# Tuning a nanobody against a viral DUF4326 protein

The surface this nanobody covered was a mostly helical face of a viral DUF4326 domain-containing protein. Glutamates flanked a tyrosine on one part of it, and next to them lay a hydrophobic patch that ran toward the acidic end of the chain.

Here was our target: MEYITPVLINRHKGEFDVYIGRGTIWGNPHPIDPGQGISRQISIEMYREHLYKCLEDGTITVKDVLSLSGKRIGCSCSPLPCHGDVIIEVFNCIVEMLEE

And here was the starting nanobody: QVQLQESGGGLVQPGGSLRLSCAASGFTFSRYSMSWVRQAPGEGREWVSYIRNYGNTTYYADSVKGRFTIARDNVKNTLYLLMDSLKSDDTAVYYCARSPPGLRPYSENPEFVVWGQGTQVTVSS

This is the structural model for those sequences.
């Protein structure tokens, strides 16, 4: 089976297939909060920790990640960096292993 | 081509120590989580320890907690298992394994795991 990297879409600027924001399993519980010292970069790194924990405890599975193949994944921040970039990073690593 | 090569096994007395190494090549080592898995004669493979590809996060099977330490050197592309207070129950072939990002319990996803050749550890009373 051939896997196709998901594409980030700003939900305010285009159509998408899967929402990855708040209220979904993909949501970032650590939003940007300058008042608390949480910059965009810090928020993304806190999400990386969150996503890895979900994968390690099974809250998000390999099947869940692979289900994003070929999908337009909707966020609120593209083209700015966001938690969706971490999801794509993990997707690509899993696919790389499957294709070896 | 992806390759994992374990070394450092041997014969040791109970209470002794060993350091296992796993040299990795053919892939970007720092992008992948890594595990040690062992197999005693006539038994299935048992997960021993896991280290995430970033940060300081490690996990251990209850049978080895406090005695074994997993470590990695992303510059040298090498995974380590430092084994202290060895017991006869630790006798096994030890395998280095590459895991998908974030996956600690590799047994749920065996098709993703790349294995080394193994190194024999024998703890003889």
């Amino acid at each position: 089976m051939e896997y196709i990297t998901p594409v980030l879409i700003n939900r305010h600027k285009g159509e998408f297939d899967v929402y990855i924001g708040r209220g979904t399993i993909w949501g970032n519980p650590h939003p940007i909060d300058p008042g608390q010292g949480i910059s965009r970069q810090i928020s993304i790194e806190m999400y990386r920790e969150h996503l890895y924990k979900c994968l390690e405890d099974g809250t998000i599975t390999v099947k869940d990640v692979l289900s994003l193949s070929g999908k337009r994944i909707g966020c609120s921040c593209s083209p700015l960096p966001c938690h969706g970039d971490v999801i794509i990073e993990v997707f690509n690593c899993i696919v790389e292993m499957l294709e070896e | 081509q992806v390759q994992l090569q374990e070394s450092g096994g041997g014969l040791v007395q109970p209470g002794g120590s060993l350091r296992l190494s796993c040299a990795a090549s053919g892939f970007t080592f720092s992008r992948y989580s890594m595990s040690w898995v062992r197999q005693a004669p006539g038994e299935g493979r048992e997960w021993v320890s896991y280290i995430r590809n970033y940060g300081n996060t490690t996990y251990y099977a209850d049978s080895v907690k406090g005695r074994f330490t997993i470590a990695r050197d992303n510059v040298k592309n090498t995974l380590y298992l430092l084994m202290d207070s060895l017991k006869s129950d630790d006798t096994a072939v030890y395998y280095c394994a590459r895991s998908p990002p974030g996956l600690r319990p590799y047994s749920e996803n065996p098709e993703f795991v790349v294995w080394g050749q193994g190194t024999q550890v024998t703890v003889s009373s």

Every structure and binding effect I describe was computed, and none was measured. Residues are numbered sequentially along each chain, not by an antibody scheme. Each mutation was made in the best nanobody so far, which I call the current lead.

## 1. p.Ser99Thr

We began in CDR3, where Ser99 only grazed the target's Met97. Introducing p.Ser99Thr raised the predicted affinity, and this mutant became the current lead. Threonine made the same faint contact, so the contacts did not explain the gain. Its branched side chain may have steadied the loop.

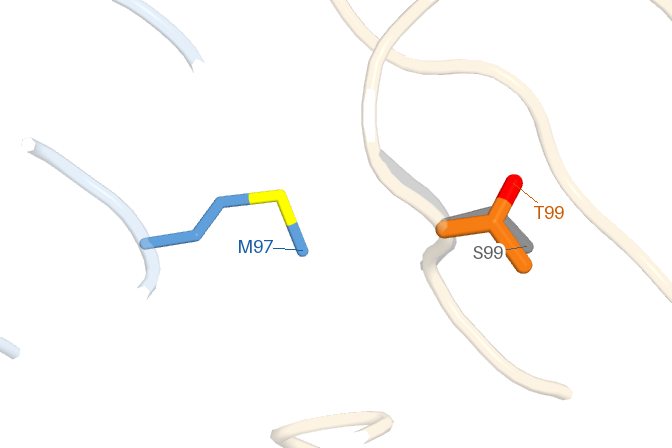
Here is p.Ser99Thr beside Met97, with the old side chain gray, the new one orange and the target residue blue. In every panel, a dashed line is a polar contact in that particular model; the text goes by what most predictions agree on, which may be fewer bonds.

## 2. p.Tyr106Asp

Further along CDR3, Tyr106 had no lasting contact with the target. With p.Tyr106Asp, the nanobody was predicted to rank above the current lead, so the mutation was carried forward. Aspartate made no lasting contact either, and any effect was presumably indirect, through loop shape or charge.

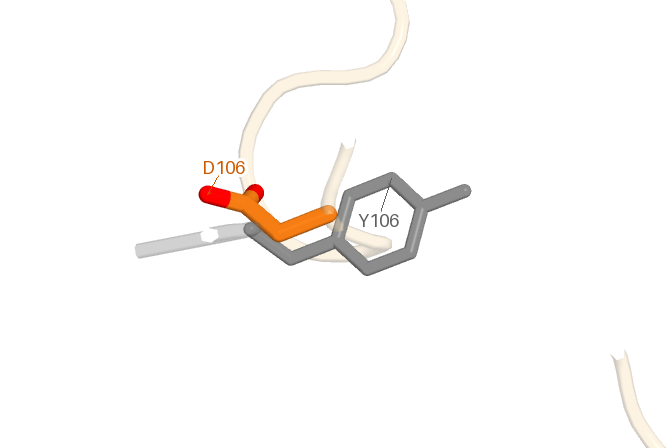
This view shows p.Tyr106Asp, with no target residue near enough to draw.

## 3. p.Arg31Tyr

In CDR1, Arg31 rested against the target's Cys93, and in the starting model it had formed a salt bridge with the target's Glu96. Under p.Arg31Tyr, the modelled interface became far weaker, and the lead stood. The mutant could not be placed reliably. Perhaps a rigid, neutral ring suited this acidic edge less well than a flexible cation.

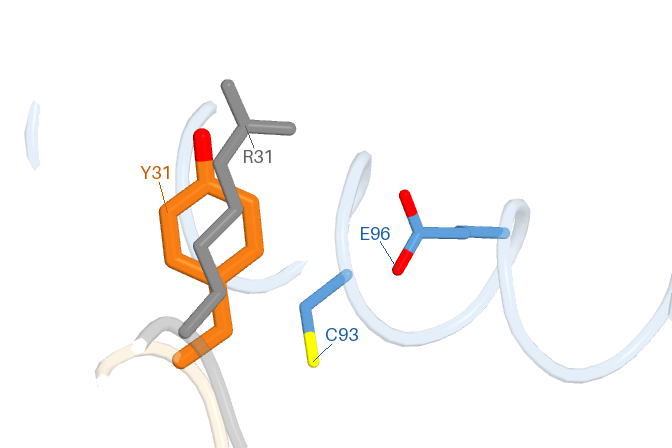
Here p.Arg31Tyr appears with the target's Cys93 and Glu96.

## 4. p.Arg52Pro

In CDR2, Arg52 formed salt bridges with the target's Glu49 and Glu56 and lay against its Tyr52. The mutation p.Arg52Pro was a large predicted loss for binding and was dropped. Proline held no steady contact. The binder's Tyr50 also lost its hold on Glu56, and its Tyr54 traded a hydrogen bond to Glu49 for packing. Removing the charge, and possibly bending the backbone, seemed to unsettle a whole polar network.

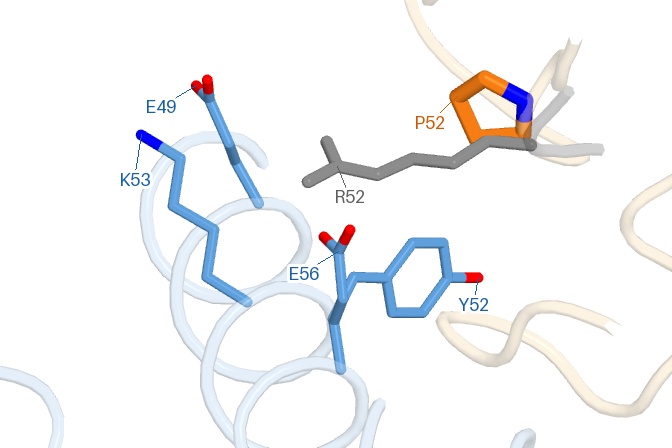
The target's Glu49, Tyr52, Lys53 and Glu56 are drawn around p.Arg52Pro.

## 5. p.Gly102Phe

Gly102, in CDR3, made a backbone-to-backbone hydrogen bond with the target's Glu56. Introducing p.Gly102Phe lowered the computed affinity, so glycine stayed. The new ring did pack against the target's Tyr52, Leu55, Val90 and Ile94. But the backbone bond vanished, as did the hydrogen bonds from the binder's Tyr50 and Tyr59 to Glu56. Apparently the added hydrophobic contact could not repay those losses.

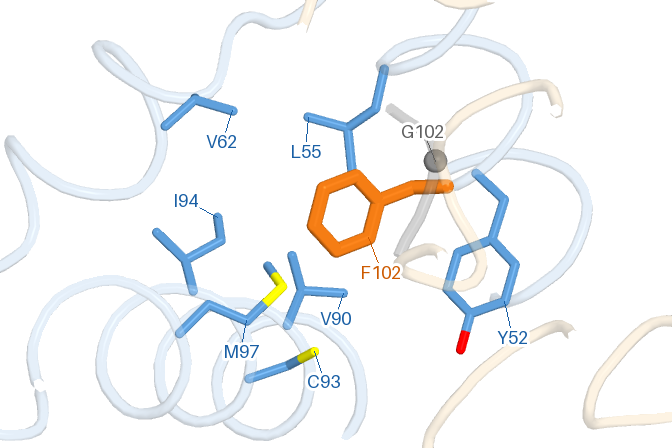
Here p.Gly102Phe is shown among target residues including Tyr52, Leu55, Val90 and Ile94.

## 6. p.Tyr50Lys

Tyr50, in CDR2, both hydrogen-bonded to the target's Glu56 and packed against it. With p.Tyr50Lys, the mutant was expected to rank far below the current lead, and it was set aside. Lysine formed a salt bridge with Glu56, yet the binder's Tyr59 stopped packing there, and its Leu103 left the target's Val62. A matching charge seemed a poor substitute for the ring's shape.

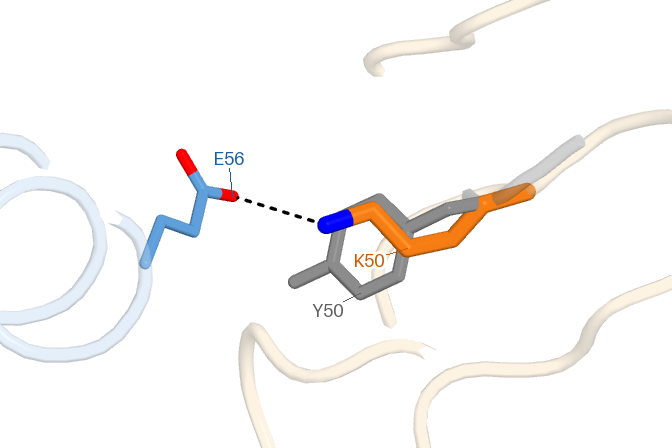
This close-up shows p.Tyr50Lys and the target's Glu56.

## 7. p.Tyr32Asp

Back in CDR1, Tyr32 lay against the target's Cys93 and Met97 and hydrogen-bonded to its Glu96. Under p.Tyr32Asp, the predicted interface weakened, and the lead was unchanged. Aspartate merely brushed Met97, although the binder's Pro100 picked up the target's Val62. The short acid probably lacked tyrosine's reach and may have been repelled by Glu96.

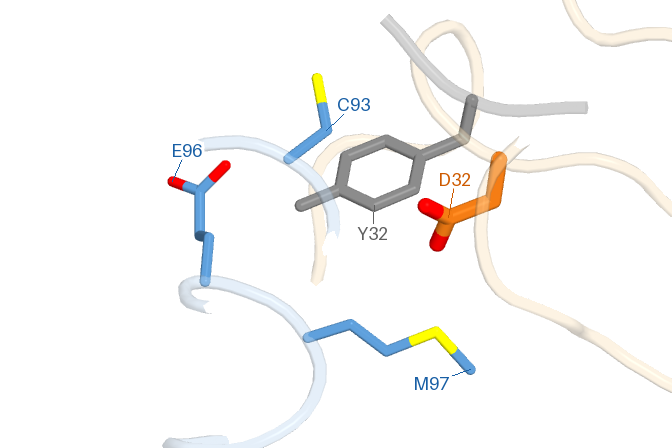
The target's Cys93, Glu96 and Met97 accompany p.Tyr32Asp.

## 8. p.Val113Phe

Val113, late in CDR3, made only glancing contact with the target's Met97. The mutation p.Val113Phe was a computed loss for binding and was not kept. The larger side chain found no stable partner on the target. So small a change in contacts left the cause unclear.

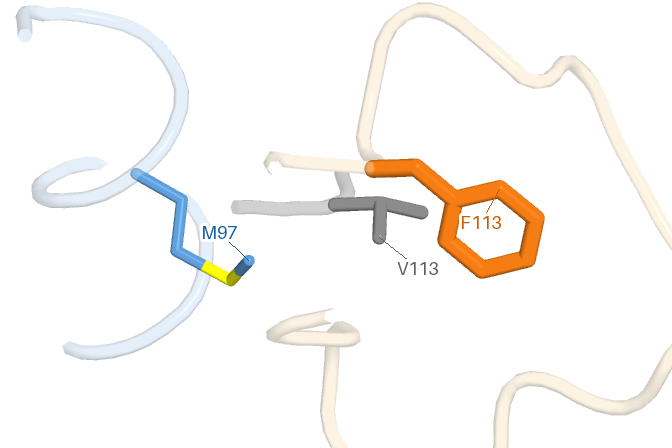
Here is p.Val113Phe with the target's Met97.

## 9. p.Arg52Ser

We returned to the binder's Arg52, which bridged the target's Glu49 and Glu56. Introducing p.Arg52Ser sharply lowered the predicted affinity, so arginine remained. No trustworthy binding arrangement emerged. Serine lacks proline's backbone constraints, so the two mutants together suggested that the main cost was losing arginine's charge and reach.

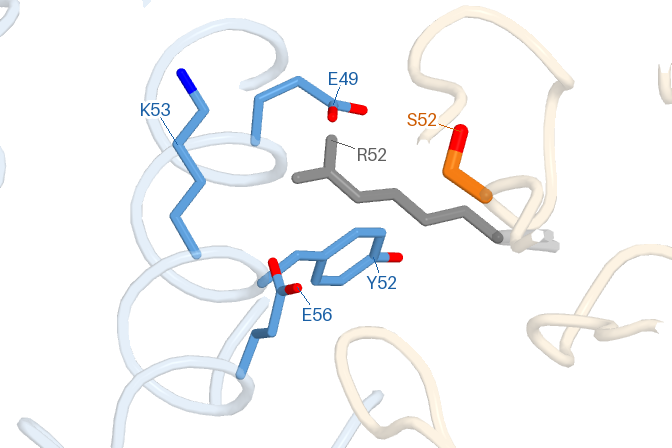
This view places p.Arg52Ser beside the target's Glu49, Tyr52, Lys53 and Glu56.

## 10. p.Tyr50Phe

This mutation removed only the hydroxyl from the binder's Tyr50, a hydrogen-bond partner of the target's Glu56. With p.Tyr50Phe, the nanobody ranked far below the current lead in the predictions, and tyrosine was retained. The remaining ring scarcely reached Glu56. That pointed to the hydroxyl as an important part of this contact.

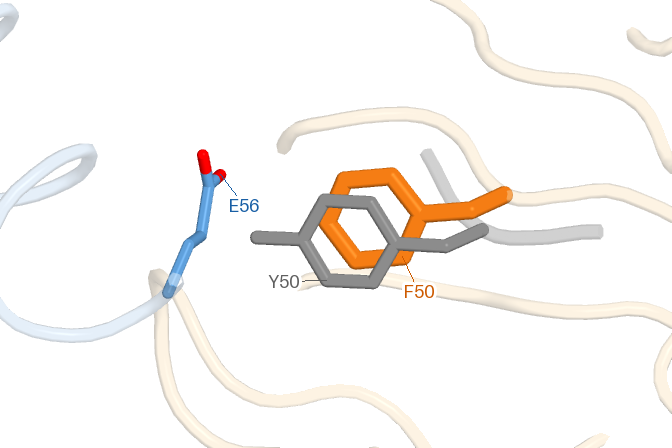
The target's Glu56 is drawn next to p.Tyr50Phe.

## 11. p.Tyr50Trp

Here a larger aromatic group replaced the binder's Tyr50, which sat against the target's Glu56. Under p.Tyr50Trp, the computed interface became much weaker, and the lead held. The model gave no dependable pose to inspect. Tryptophan can donate a hydrogen bond, but its bulk and geometry may not have fitted.

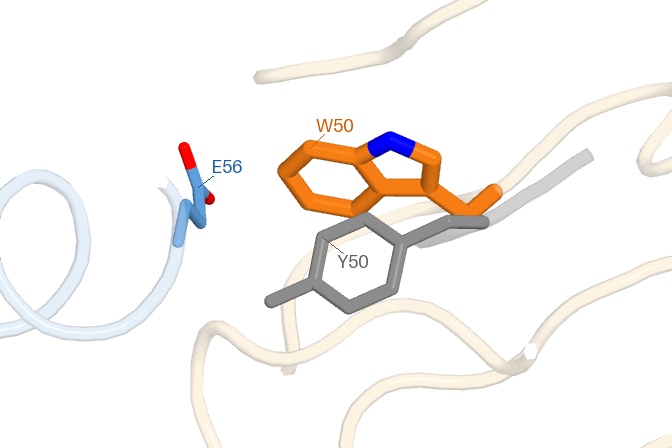
Here p.Tyr50Trp appears with the target's Glu56.

## 12. p.Tyr50Arg

Arginine then took the place of the same tyrosine, opposite the target's Glu56. The mutation p.Tyr50Arg was a large predicted loss for binding and was discarded. Like lysine, arginine made a salt bridge with Glu56 while the binder's Tyr59 lost its packing there. The binder's Tyr54 also lost its hydrogen bond to the target's Glu49. Taken together, the substitutions suggested that this position needed both tyrosine's ring and its precisely placed hydroxyl.

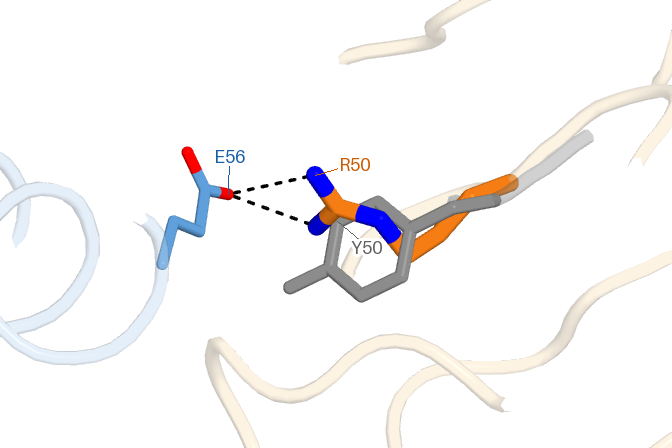
This close-up pairs p.Tyr50Arg with the target's Glu56.

## 13. p.Asn53Trp

Asn53, in CDR2, hydrogen-bonded to the target's Tyr52 and nestled against it. Introducing p.Asn53Trp greatly lowered the expected affinity, so asparagine stayed. The mutant's position on the target was uncertain. A bulky ring plausibly crowded a spot suited to a small polar group.

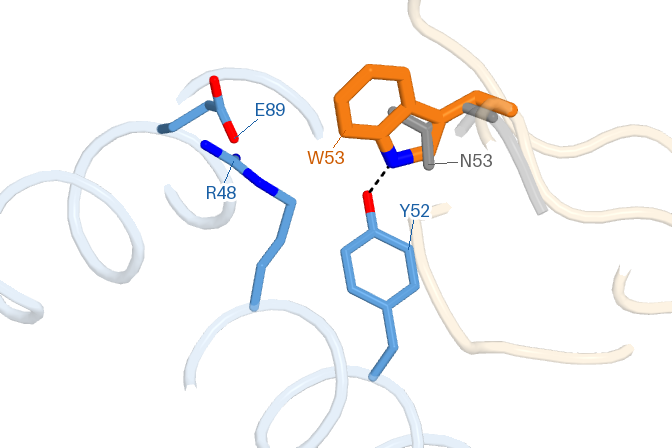
The target's Arg48, Tyr52 and Glu89 are shown with p.Asn53Trp.

## 14. p.Thr99Ser

This mutation restored the original serine in CDR3, where Thr99 lightly touched the target's Met97. With p.Thr99Ser, the nanobody was predicted to rank below the current lead, which kept threonine. Serine touched Met97 just as lightly. The reversal agreed with the first mutant, though the contacts again offered no explanation.

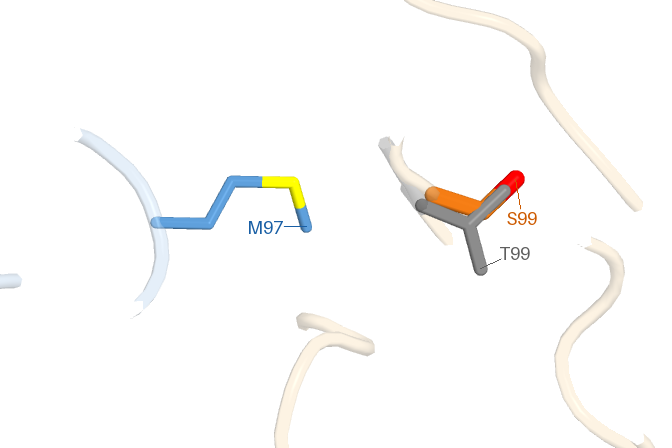
Here is p.Thr99Ser alongside the target's Met97.

## 15. p.Phe112Leu

In the current lead, Phe112 of CDR3 lay against the target's Val62 and Leu98. Under p.Phe112Leu, the modelled interface became far stronger, and this mutant took over as the lead. Leucine kept both contacts and also reached the target's Ile94. Phenylalanine had touched Ile94 in the starting model, so the advantage may have come from how a smaller, more flexible side chain fitted this aliphatic patch.

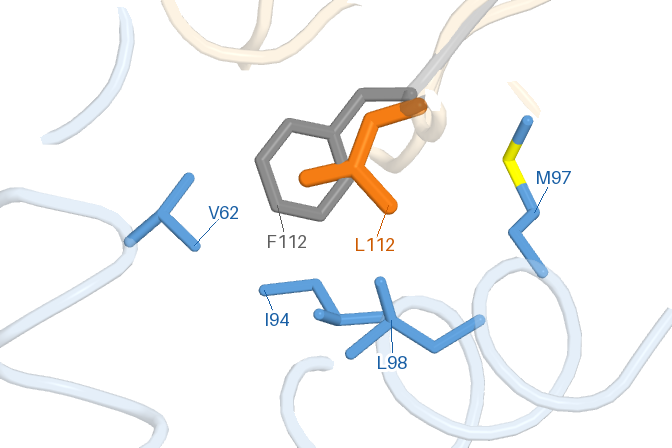
This view shows p.Phe112Leu with the target's Val62, Ile94, Met97 and Leu98.

## 16. p.Arg98Asp

At the base of CDR3, Arg98 leaned on the target's Met97 and formed a salt bridge with its Glu100. The mutation p.Arg98Asp was a predicted loss for binding and was left behind. Aspartate lost the bridge and only skimmed Met97. Other contacts shifted too: the binder's Tyr54 left the target's Glu49 and Tyr52 for its Glu45, and the binder's Arg31 came off the target's Cys93. Reversing the charge beside an acidic chain end was the likely cause.

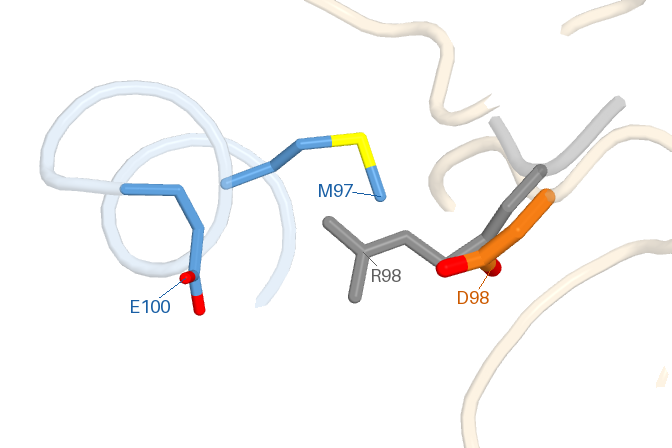
The target's Met97 and Glu100 are drawn beside p.Arg98Asp.

## What the predictions favored

The best design carried p.Ser99Thr, p.Tyr106Asp and p.Phe112Leu, and it was predicted to bind far better than the starting nanobody, with a confidently modelled interface.

Its sequence was: QVQLQESGGGLVQPGGSLRLSCAASGFTFSRYSMSWVRQAPGEGREWVSYIRNYGNTTYYADSVKGRFTIARDNVKNTLYLLMDSLKSDDTAVYYCARTPPGLRPDSENPELVVWGQGTQVTVSS

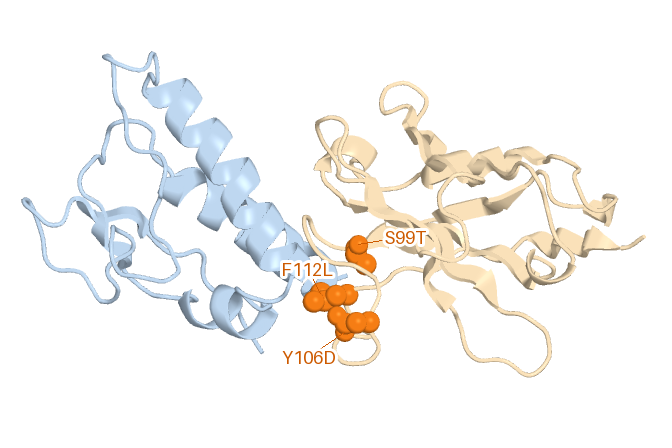
The whole final complex is shown with the target pale blue, the binder pale orange and the side chains that differ from the start as orange spheres.

So what did this target want? Around its Glu49, Tyr52 and Glu56, the predictions favored a precise polar network from the binder: tyrosine at 50, arginine at 52, a compact asparagine at 53 and glycine at 102, supported by Tyr54 and Tyr59, which were never varied. Toward the target's acidic end, they favored keeping the binder's Arg31, Tyr32 and Arg98.

On the target's Val62, Ile94 and Leu98, they preferred leucine to phenylalanine at binder position 112. They also favored the binder's Thr99 and Asp106, despite little or no direct contact. The things to avoid, by these predictions, were acids at binder positions 32 and 98, bulky rings at 31, 53, 102 and 113, and any new salt bridge or packing gained at the expense of the network around the target's Glu56.